# Minibinder design against orotidine 5'-phosphate decarboxylase

The surface this binder covers is a helix near the C-terminal end of the target, orotidine 5'-phosphate decarboxylase from the Microgenomates group, together with neighbouring loops. The binder has 74 residues and meets this surface with two helices. Nothing here is measured: the structures are modelled, and every effect on binding is a computational judgement of the predicted interface.

Target sequence: MSERLLYVALDLNEQGKNLSLAEQLAEVGGQFGYKINADHYSLWGLPYVQELQRHRRPIFVDLKLNNGPRTMTRILAPLAETGVNHSNVWALAERLITPTVEALRQIEGSQLKVLGVTVTSRFDEEYCQRHFGRSLDATVKHFTEVALDVGCDGVILPGTCLSAIRDIETVKLVSGVRPLGLVGDSAQQREVITPQEAIANGANILVCGSPIYKSANPVVALETILSQMAVN

Starting binder sequence: SSSLDEAYERAQKAYQEAPENLYEKFRRSGGSGDQAELRRRFAELFKKFQKILERIKNGDDSSSSSSDFDDLFQ

Modelled complex:
């Protein structure tokens, strides 16, 4: 119940603009934090992470690693040591994940949770059939089972795929969330899910970016999304 | 372009505008530090929006206007 968390994707092009946005949002009450994209982490590194941590909000560094255990451990350990709350690996790294998550759990005081990525929004039915011989839903379920078997703390999936793993108990972080009533261009996407629907279908963590940072008033946008997550 | 489609668009526009108005009134009234009250009001706006959408889905095109949110500003 208290595991509902929103990550605001700080996807503006300049470090200063992302820091300004984070500061603008920091006084909003509720369960939210900041997501850092892999390119921004590559460009701006731990100093940038530490600047965002001054707001004392959860941090998700979205890396989607798929490497050998030495490499993944060397990349993730500094995040664990700094107090980052979430990061991620591709579930398809499979057995290579286990030594990394075991090593990270030896870091005293770390709160880092490592989530397994099942698919991204680019993975449609045709792609999953061609590369995995499975439907989209079956691919999501398969990689969920792999991620949990190798020791991930939860999974990442498209919100529209939540039904595929309804009966699997784990932390579920979903992307592709579009707040009701916040779409400025009024385009309807039938392949997206609202915050209320995502929570109702078992999501624990949501990610939302452009509805917030493209808004004329990001604070109002954030409050709107948090309110949609809170309603039964 | 049915009257129900127009009712939906009016409701959506009103729901996009009402949170901005609520936030401005809250800030101007000196309540900028009371986040719990602001959060509660935003949740009430969303619940009203959901009720309006439910009526529209049931064929009611007569009650979808920004005035449906006015009582939340009292």
């Amino acid at each position: 119940m208290s595991e509902r968390l929103l990550y605001v994707a700080l996807d503006l092009n300049e470090q200063g603009k992302n820091l300004s946005l984070a500061e603008q949002l920091a006084e909003v009450g509720g369960q939210f934090g900041y997501k850092i994209n892999a390119d921004h982490y590559s460009l701006w590194g731990l100093p940038y992470v530490q600047e965002l941590q001054r707001h004392r909000r959860p941090i998700f560094v979205d890396l989607k690693l798929n490497n050998g255990p030495r490499t993944m451990t060397r990349i993730l350990a500094p995040l664990a040591e700094t107090g980052v709350n979430h990061s991620n690996v591709w579930a398809l790294a499979e057995r290579l994940i286990t030594p990394t998550v075991e090593a990270l759990r030896q870091i005293e005081g770390s709160q880092l949770k490592v989530l397994g990525v099942t698919v991204t929004s680019r993975f449609d039915e045709e792609y999953c059939q061609r590369h995995f011989g499975r439907s989209l839903d079956a691919t999501v379920k398969h990689f969920t089972e792999v991620a949990l078997d190798v020791g991930c703390d939860g999974v990442i999936l498209p919100g529209t795929c939540l039904s595929a793993i309804r009966d699997i108990e784990t932390v579920k972080l979903v992307s592709g969330v579009r707040p009701l009533g916040l779409v400025g261009d009024s385009a309807q996407q039938r392949e997206v899910i609202t915050p209320q629907e995502a929570i109702a279908n078992g999501a624990n963590i949501l990610v939302c970016g452009s509805p917030i940072y493209k808004s004329a008033n990001p604070v109002v946008a954030l409050e709107t999304i948090l309110s949609q997550m809170a309603v039964n | 372009s049915s009257s129900l489609d127009e009712a939906y668009e009016r409701a959506q526009k009103a729901y996009q505008e009402a949170p901005e108005n609520l936030y401005e009134k809250f800030r101007r009234s000196g309540g900028s530090g009371d986040q719990a009250e602001l959060r509660r009001r935003f949740a009430e706006l969303f619940k009203k929006f959901q009720k309006i959408l439910e009526r529209i889905k049931n064929g009611d095109d007569s009650s979808s206007s920004s005035s449906d949110f006015d009582d939340l500003f009292q």

At the start, the binder's first helix lays Tyr15 against target Gly181 and Thr224, and Glu20 and Tyr23 against target Val220. On its second helix, Arg39 reaches target Gly29, Phe42 rests on the target helix, and Phe46 sits among target Leu180, Gln196, Gln228 and Val231. All replacements are in the binder, and each variant is built on and compared with the best design so far.

Variant 1. With methionine in place of Phe42 and valine in place of Ala43, predicted binding is improved. On the second helix, Met42 gives up the ring's packing on target Val220, Glu223 and Thr224, keeping only light contact with the target helix. Val43 packs on target Ser227, which alanine hardly reached. Binder Arg39 shifts its packing from target Gly29 to Leu226 and Ser227, while binder Lys47 leaves target Val231. A closer fit around Ser227 may outweigh the lost contacts. Both replacements are carried forward.

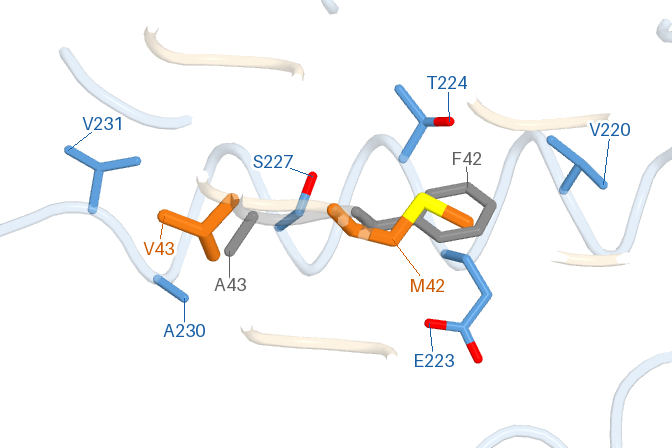
Methionine at 42 and valine at 43 near target Val220, Glu223, Thr224 and Ser227, with old side chains gray, new ones orange and target residues blue. The close-ups each come from a single predicted structure, whose polar contacts are dashed; only those that persist from model to model count as bonds in the text.

Variant 2. Glycine in place of Gln12 and glutamine in place of Phe46 give a large predicted loss. The model cannot place this binder with confidence, so its new contacts are unknown. Gln12, on the first helix, only grazed target Gly181, whereas Phe46 packed on Leu180, Gln196, Gln228 and Val231. Losing that ring is the likelier cause, although glycine can also destabilise a helix.

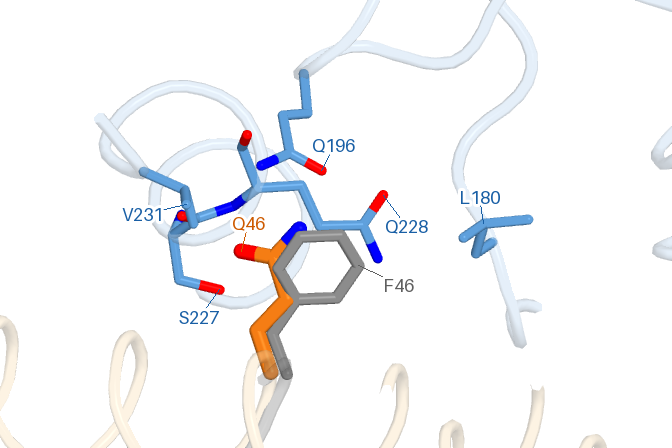
Glutamine at 46, laid onto the earlier design's pose, near target Leu180, Gln196, Gln228 and Val231.

Variant 3. With glutamine in place of both Tyr15 and Phe46, predicted binding is greatly reduced. Again no reliable binding position emerges. Besides packing on target Gly181 and Thr224, Tyr15 hydrogen-bonded to target Gln228. Each helix loses an aromatic ring, and a flexible, polar amide probably cannot cover the same surface.

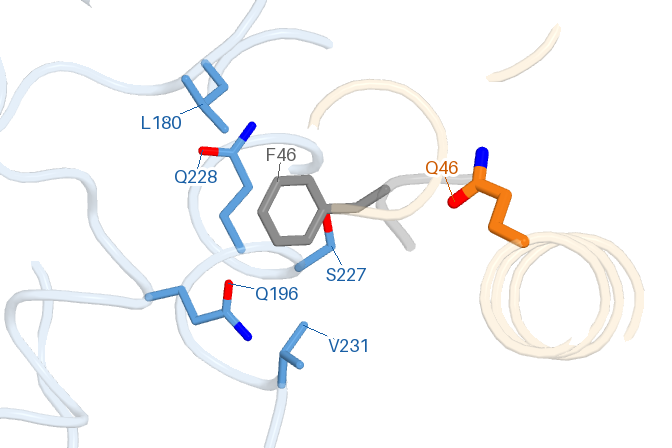
Glutamine at 46, overlaid on the earlier pose, with target Leu180, Gln196, Gln228 and Val231.

Variant 4. Methionine in place of Pro19 and isoleucine in place of Gln50 give a large predicted gain. Proline only brushed target Val220 and Thr224, while the longer methionine packs on Thr224. On the second helix, Ile50 gives up a hydrogen bond to target Gln196 and lightly touches Leu180. Binder Met42 now packs on target Glu223. Better nonpolar packing, or removing proline from the first helix, could explain the gain, but neither replacement is tested alone. Both are kept.

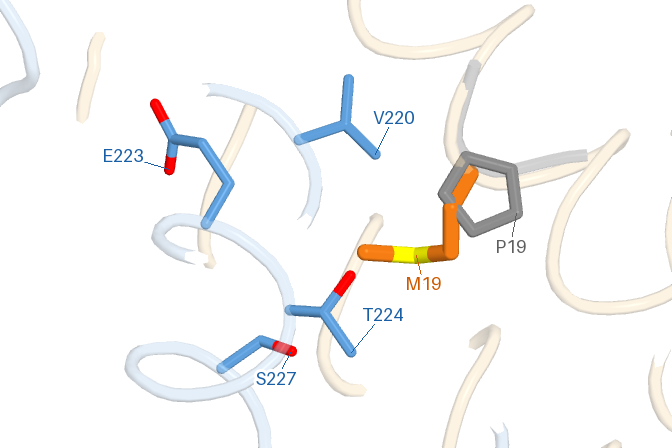
Methionine at 19 beside target Val220, Glu223, Thr224 and Ser227.

Variant 5. Tyrosine in place of Gln12 and valine in place of Tyr15 sharply reduce predicted binding. The binder's placement becomes uncertain. Both old residues packed on target Gly181. Valine is too short to stand in for Tyr15 and cannot make its hydrogen bond to target Gln228, while a ring at 12 may crowd the loop.

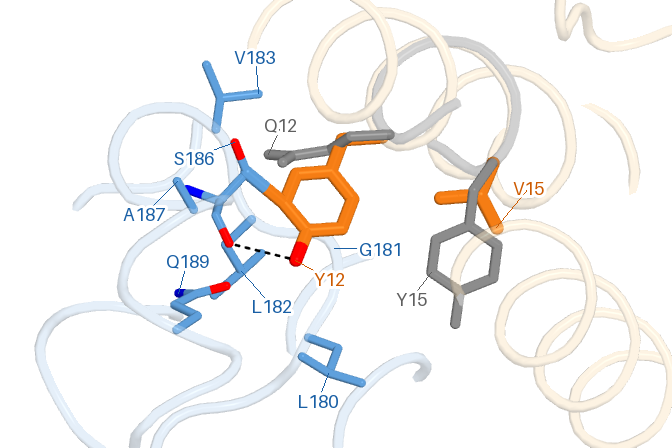
Tyrosine at 12 and valine at 15 by the target loop that includes Leu180, Gly181 and Val183.

Variant 6. Phenylalanine in place of Gln12 with glutamine in place of Phe46 brings a large predicted loss. The contacts with target Gly181 and the Leu180 site give way to a complex too uncertain to interpret. Glutamine at 46 has now accompanied the same result with three different partners, which points to the missing Phe46 ring without clearing the partners.

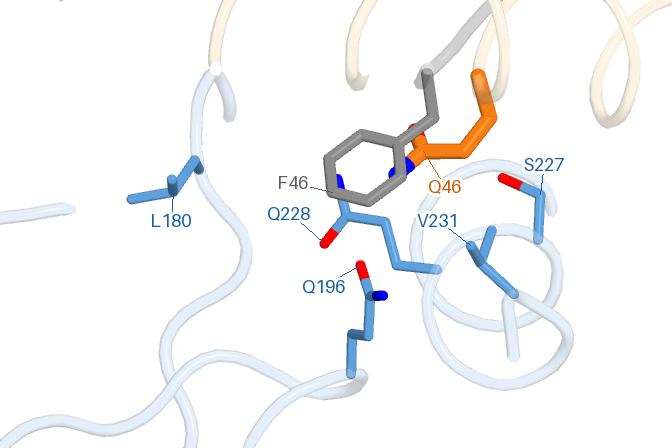
Glutamine at 46 among target Leu180, Gln196, Gln228 and Val231.

Variant 7. With glutamine in place of Met42 and methionine in place of Phe46, predicted binding is much reduced. Gln42 hydrogen-bonds to target Glu223 and packs on Ser227, which binder Val43 loses. Met46 keeps target Gln228 and Val231 but no longer packs on Leu180 or Gln196, although binder Ile50 settles onto Leu180. This suggests that position 46 needs the breadth of a ring as well as nonpolar character.

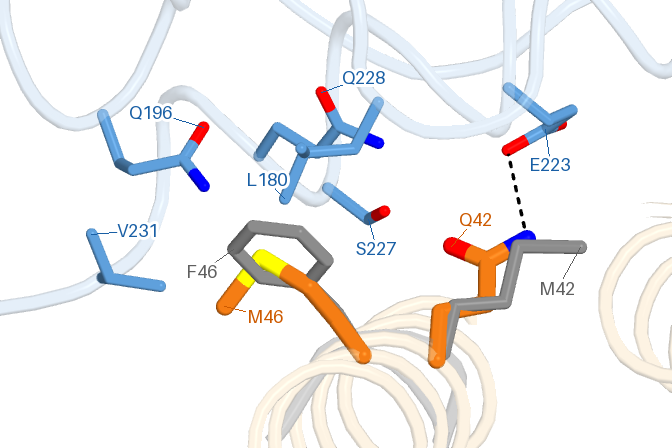
Glutamine at 42 and methionine at 46 with target Leu180, Gln196, Glu223, Ser227, Gln228 and Val231.

Variant 8. A large predicted loss follows leucine in place of Gln35 and tyrosine in place of Leu38. On the second helix, Leu35 loses glutamine's faint contact with target Gly29 and Glu223, while Tyr38 packs on Glu223, which leucine only grazed. Binder Arg39 moves off target Leu226 and Ser227 and back onto Gly29. Its displacement may cost more than the new ring adds.

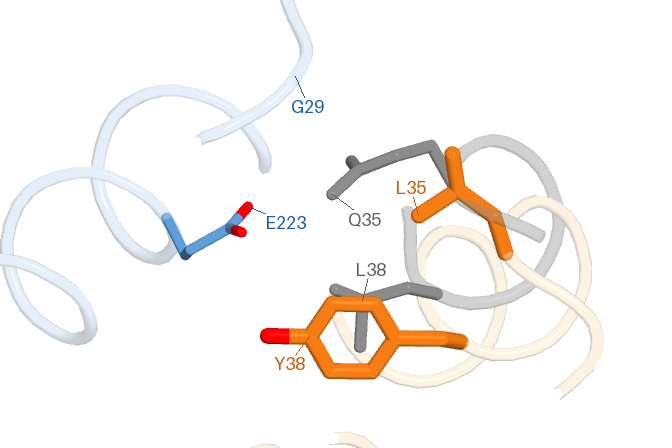
Leucine at 35 and tyrosine at 38 near target Gly29 and Glu223.

Variant 9. Isoleucine in place of Tyr23 and leucine in place of Gln35 greatly reduce predicted binding. Ile23 keeps target Val220 and Glu223 but misses Val219, and Leu35 again finds no lasting contact. Binder Arg39 loses target Leu226 and Ser227, and binder Val43 also leaves Ser227. Both variants with Leu35 disturb Arg39, so leucine may suit this polar edge poorly, though the shorter side chain at 23 may contribute.

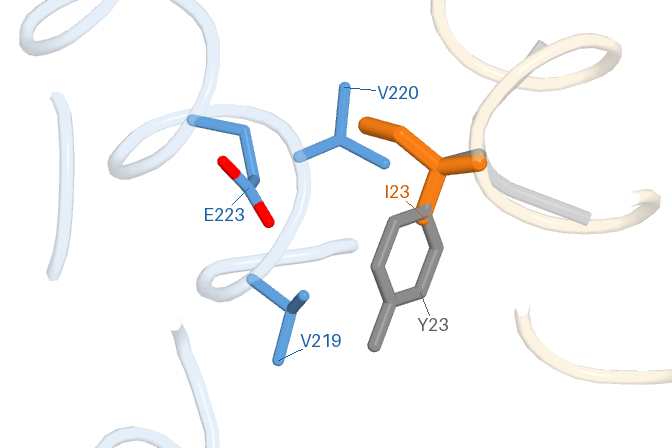
Isoleucine at 23 against target Val219, Val220 and Glu223.

Variant 10. Tyrosine in place of Phe46 and asparagine in place of Ile50 leave predicted binding essentially unchanged. Tyr46 keeps all of phenylalanine's packing and adds a hydrogen bond to target Gln196. Asn50, like isoleucine, touches the target only lightly. The ring appears to matter more than the hydroxyl, and the best design so far keeps Phe46 and Ile50.

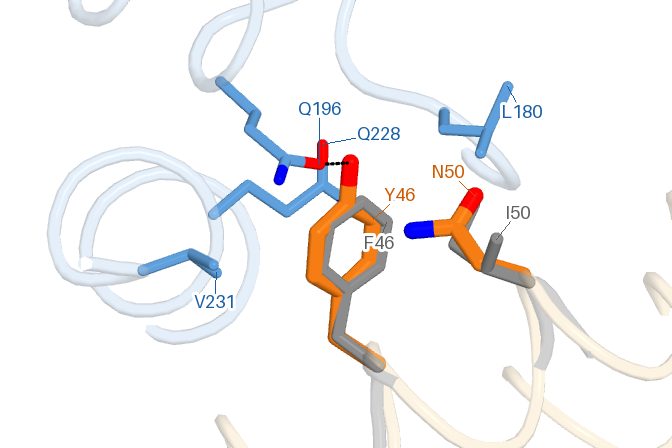
Tyrosine at 46 and asparagine at 50 with target Leu180, Gln196, Gln228 and Val231.

Variant 11. With tyrosine in place of Met19 and histidine in place of Phe49, the predicted loss is large. No dependable complex is modelled. Met19 lay on target Thr224, where a rigid ring may not fit. Phe49, on the second helix, covered target Leu180 and Gly181, a patch probably less suited to polar histidine. Either replacement could be responsible.

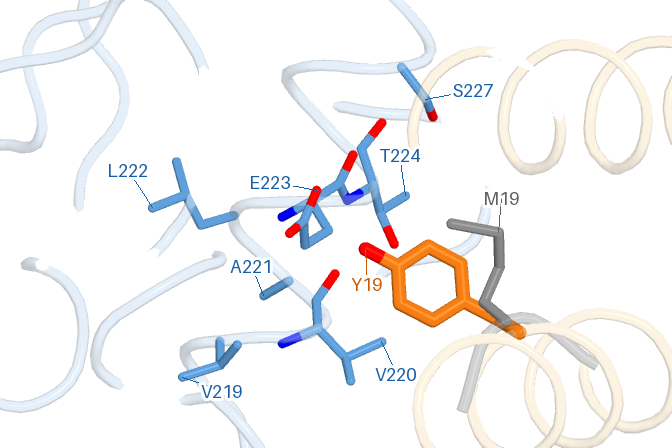
Tyrosine at 19, set on the earlier design's pose, along the target helix at Val220, Glu223 and Thr224.

Variant 12. With phenylalanine in place of Tyr23 and tyrosine in place of Phe46, predicted binding stays about the same. Phe23 still covers target Val219 and Val220, though it loses Glu223, and Tyr46 again adds a hydrogen bond to target Gln196. Either ring seems acceptable at both positions. Neither replacement is carried forward.

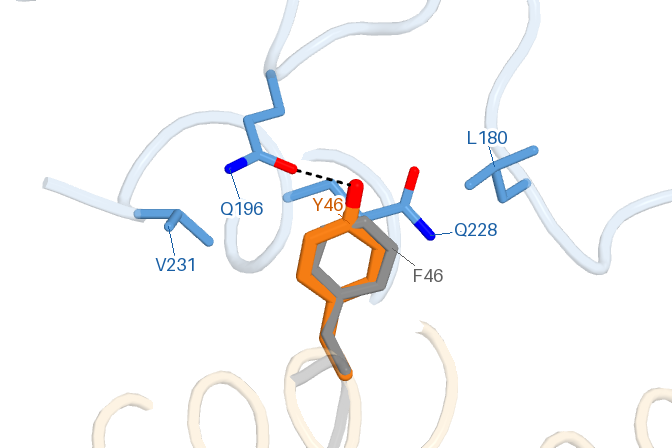
Tyrosine at 46 beside target Leu180, Gln196, Gln228 and Val231.

Variant 13. Methionine in place of Glu20 and proline in place of Phe46 cause a large predicted loss. The model finds no convincing placement. Glu20 packed on target Val220, but the more obvious problem is at 46, where proline removes the ring from the Leu180 site and probably distorts the second helix.

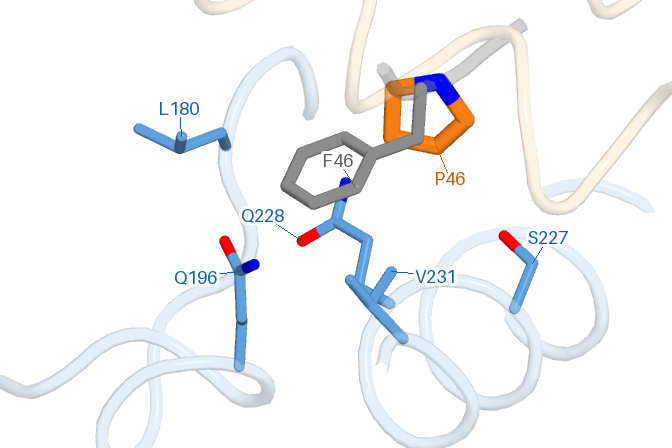
Proline at 46, superimposed on the earlier pose, near target Leu180, Gln196, Gln228 and Val231.

Variant 14. Lysine in place of Glu20 with alanine in place of Arg39 reduces predicted binding sharply. The binding position is again unresolved. Arg39 hydrogen-bonded to the backbone of target Gly29, formed a salt bridge with Glu223 and packed on Leu226 and Ser227. Alanine has neither the reach nor the charge for this, and the charge reversal at 20 may add to the loss.

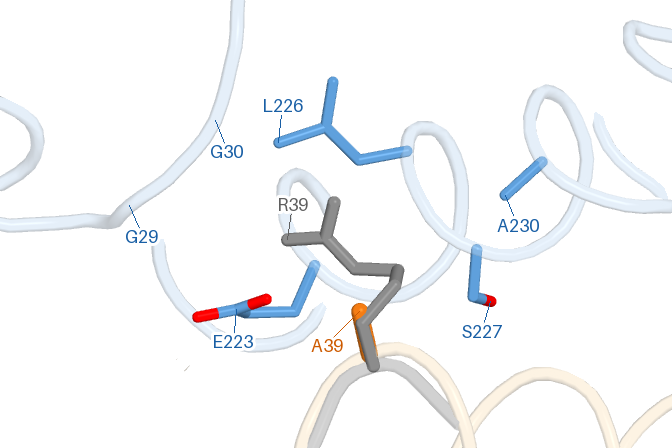
Alanine at 39, laid onto the earlier pose, with target Gly29, Glu223, Leu226 and Ser227.

Variant 15. Arginine in place of Glu20 and tyrosine in place of Arg39 give a large predicted loss. This complex is also too uncertain to show new contacts. Tyrosine offers bulk but cannot form the salt bridge to target Glu223. Since position 20 again turns positive, the effect of losing Arg39 is not isolated.

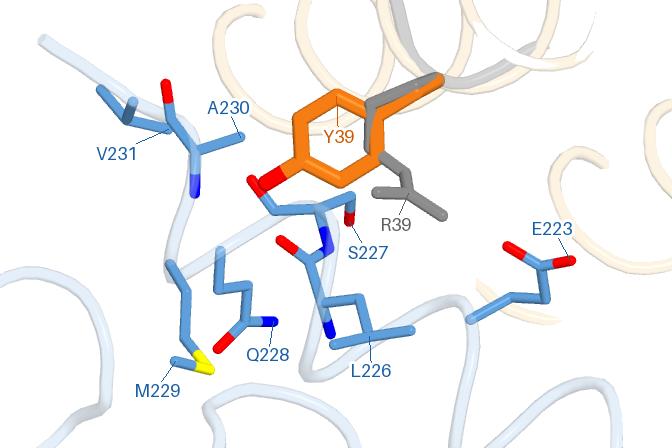
Tyrosine at 39, overlaid on the earlier pose, near target Glu223, Leu226 and Ser227.

Variant 16. With leucine in place of Gln12 and alanine in place of Glu20, predicted binding is reduced. Leu12 packs on target Gly181 as glutamine did, but binder Phe49 loses its packing there. Ala20 scarcely reaches target Val220. Thinner coverage at both spots may explain the loss.

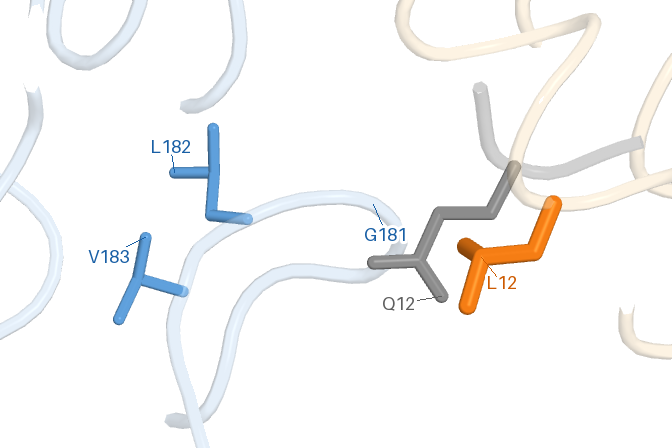
Leucine at 12 beside target Gly181, Leu182 and Val183.

Variant 17. Serine in place of Gln12 and lysine in place of Gln35 improve predicted binding. The small Ser12 still packs on target Gly181. Lys35 trades glutamine's glancing contacts for a hydrogen bond to the backbone of target Glu27, and binder Leu53 gains packing on target Leu180. A long, positive side chain plausibly suits the exposed loop backbone, though the two replacements cannot be separated. Both are kept.

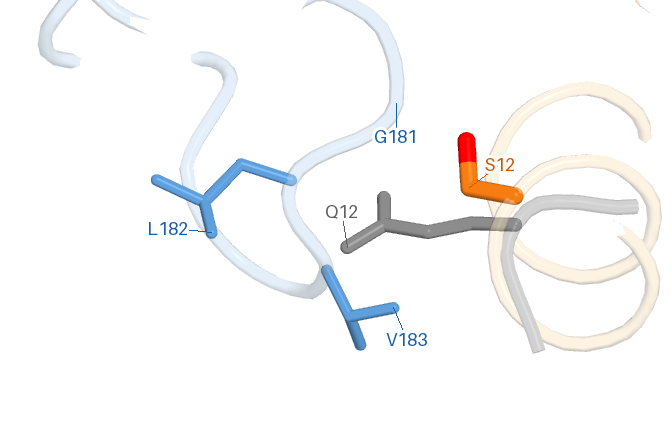
Serine at 12 beside target Gly181, Leu182 and Val183.

Variant 17 is the best design overall, with a confidently modelled interface and a large predicted gain over the start. It carries Ser12, Met19, Lys35, Met42, Val43 and Ile50. In its model, binder Glu9 also hydrogen-bonds to the backbone of target Gly184, and binder Lys13 packs on target Val183.

Final binder sequence: SSSLDEAYERASKAYQEAMENLYEKFRRSGGSGDKAELRRRMVELFKKFIKILERIKNGDDSSSSSSDFDDLFQ

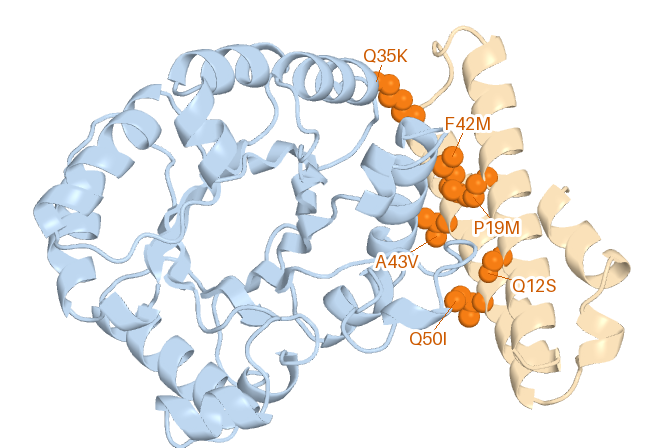
The whole final complex, with the target pale blue, the binder pale orange and the side chains that differ from the start as orange spheres.

For this target, the predictions favor an aromatic ring at binder position 46, either phenylalanine or tyrosine, spanning target Leu180, Gln196, Gln228 and Val231. They also favor keeping Tyr15 against target Thr224 and Gln228, a ring at 23 over target Val219 and Val220, and Phe49 on target Leu180. Along the target helix, the preferred set is Glu20 on Val220, Met19 on Thr224, Met42 on Glu223 and Val43 on Ser227, with binder Arg39 linking target Glu223 to the Gly29 backbone. At the edges, serine at 12 and lysine at 35 suit the target loops, and position 50 appears tolerant.

The predictions argue against glutamine, methionine or proline at 46, leucine at 35, large nonpolar side chains at 12, and giving up Tyr15, Glu20 or Arg39. Every replacement was made as part of a pair, so these preferences are inferences, best supported at position 46.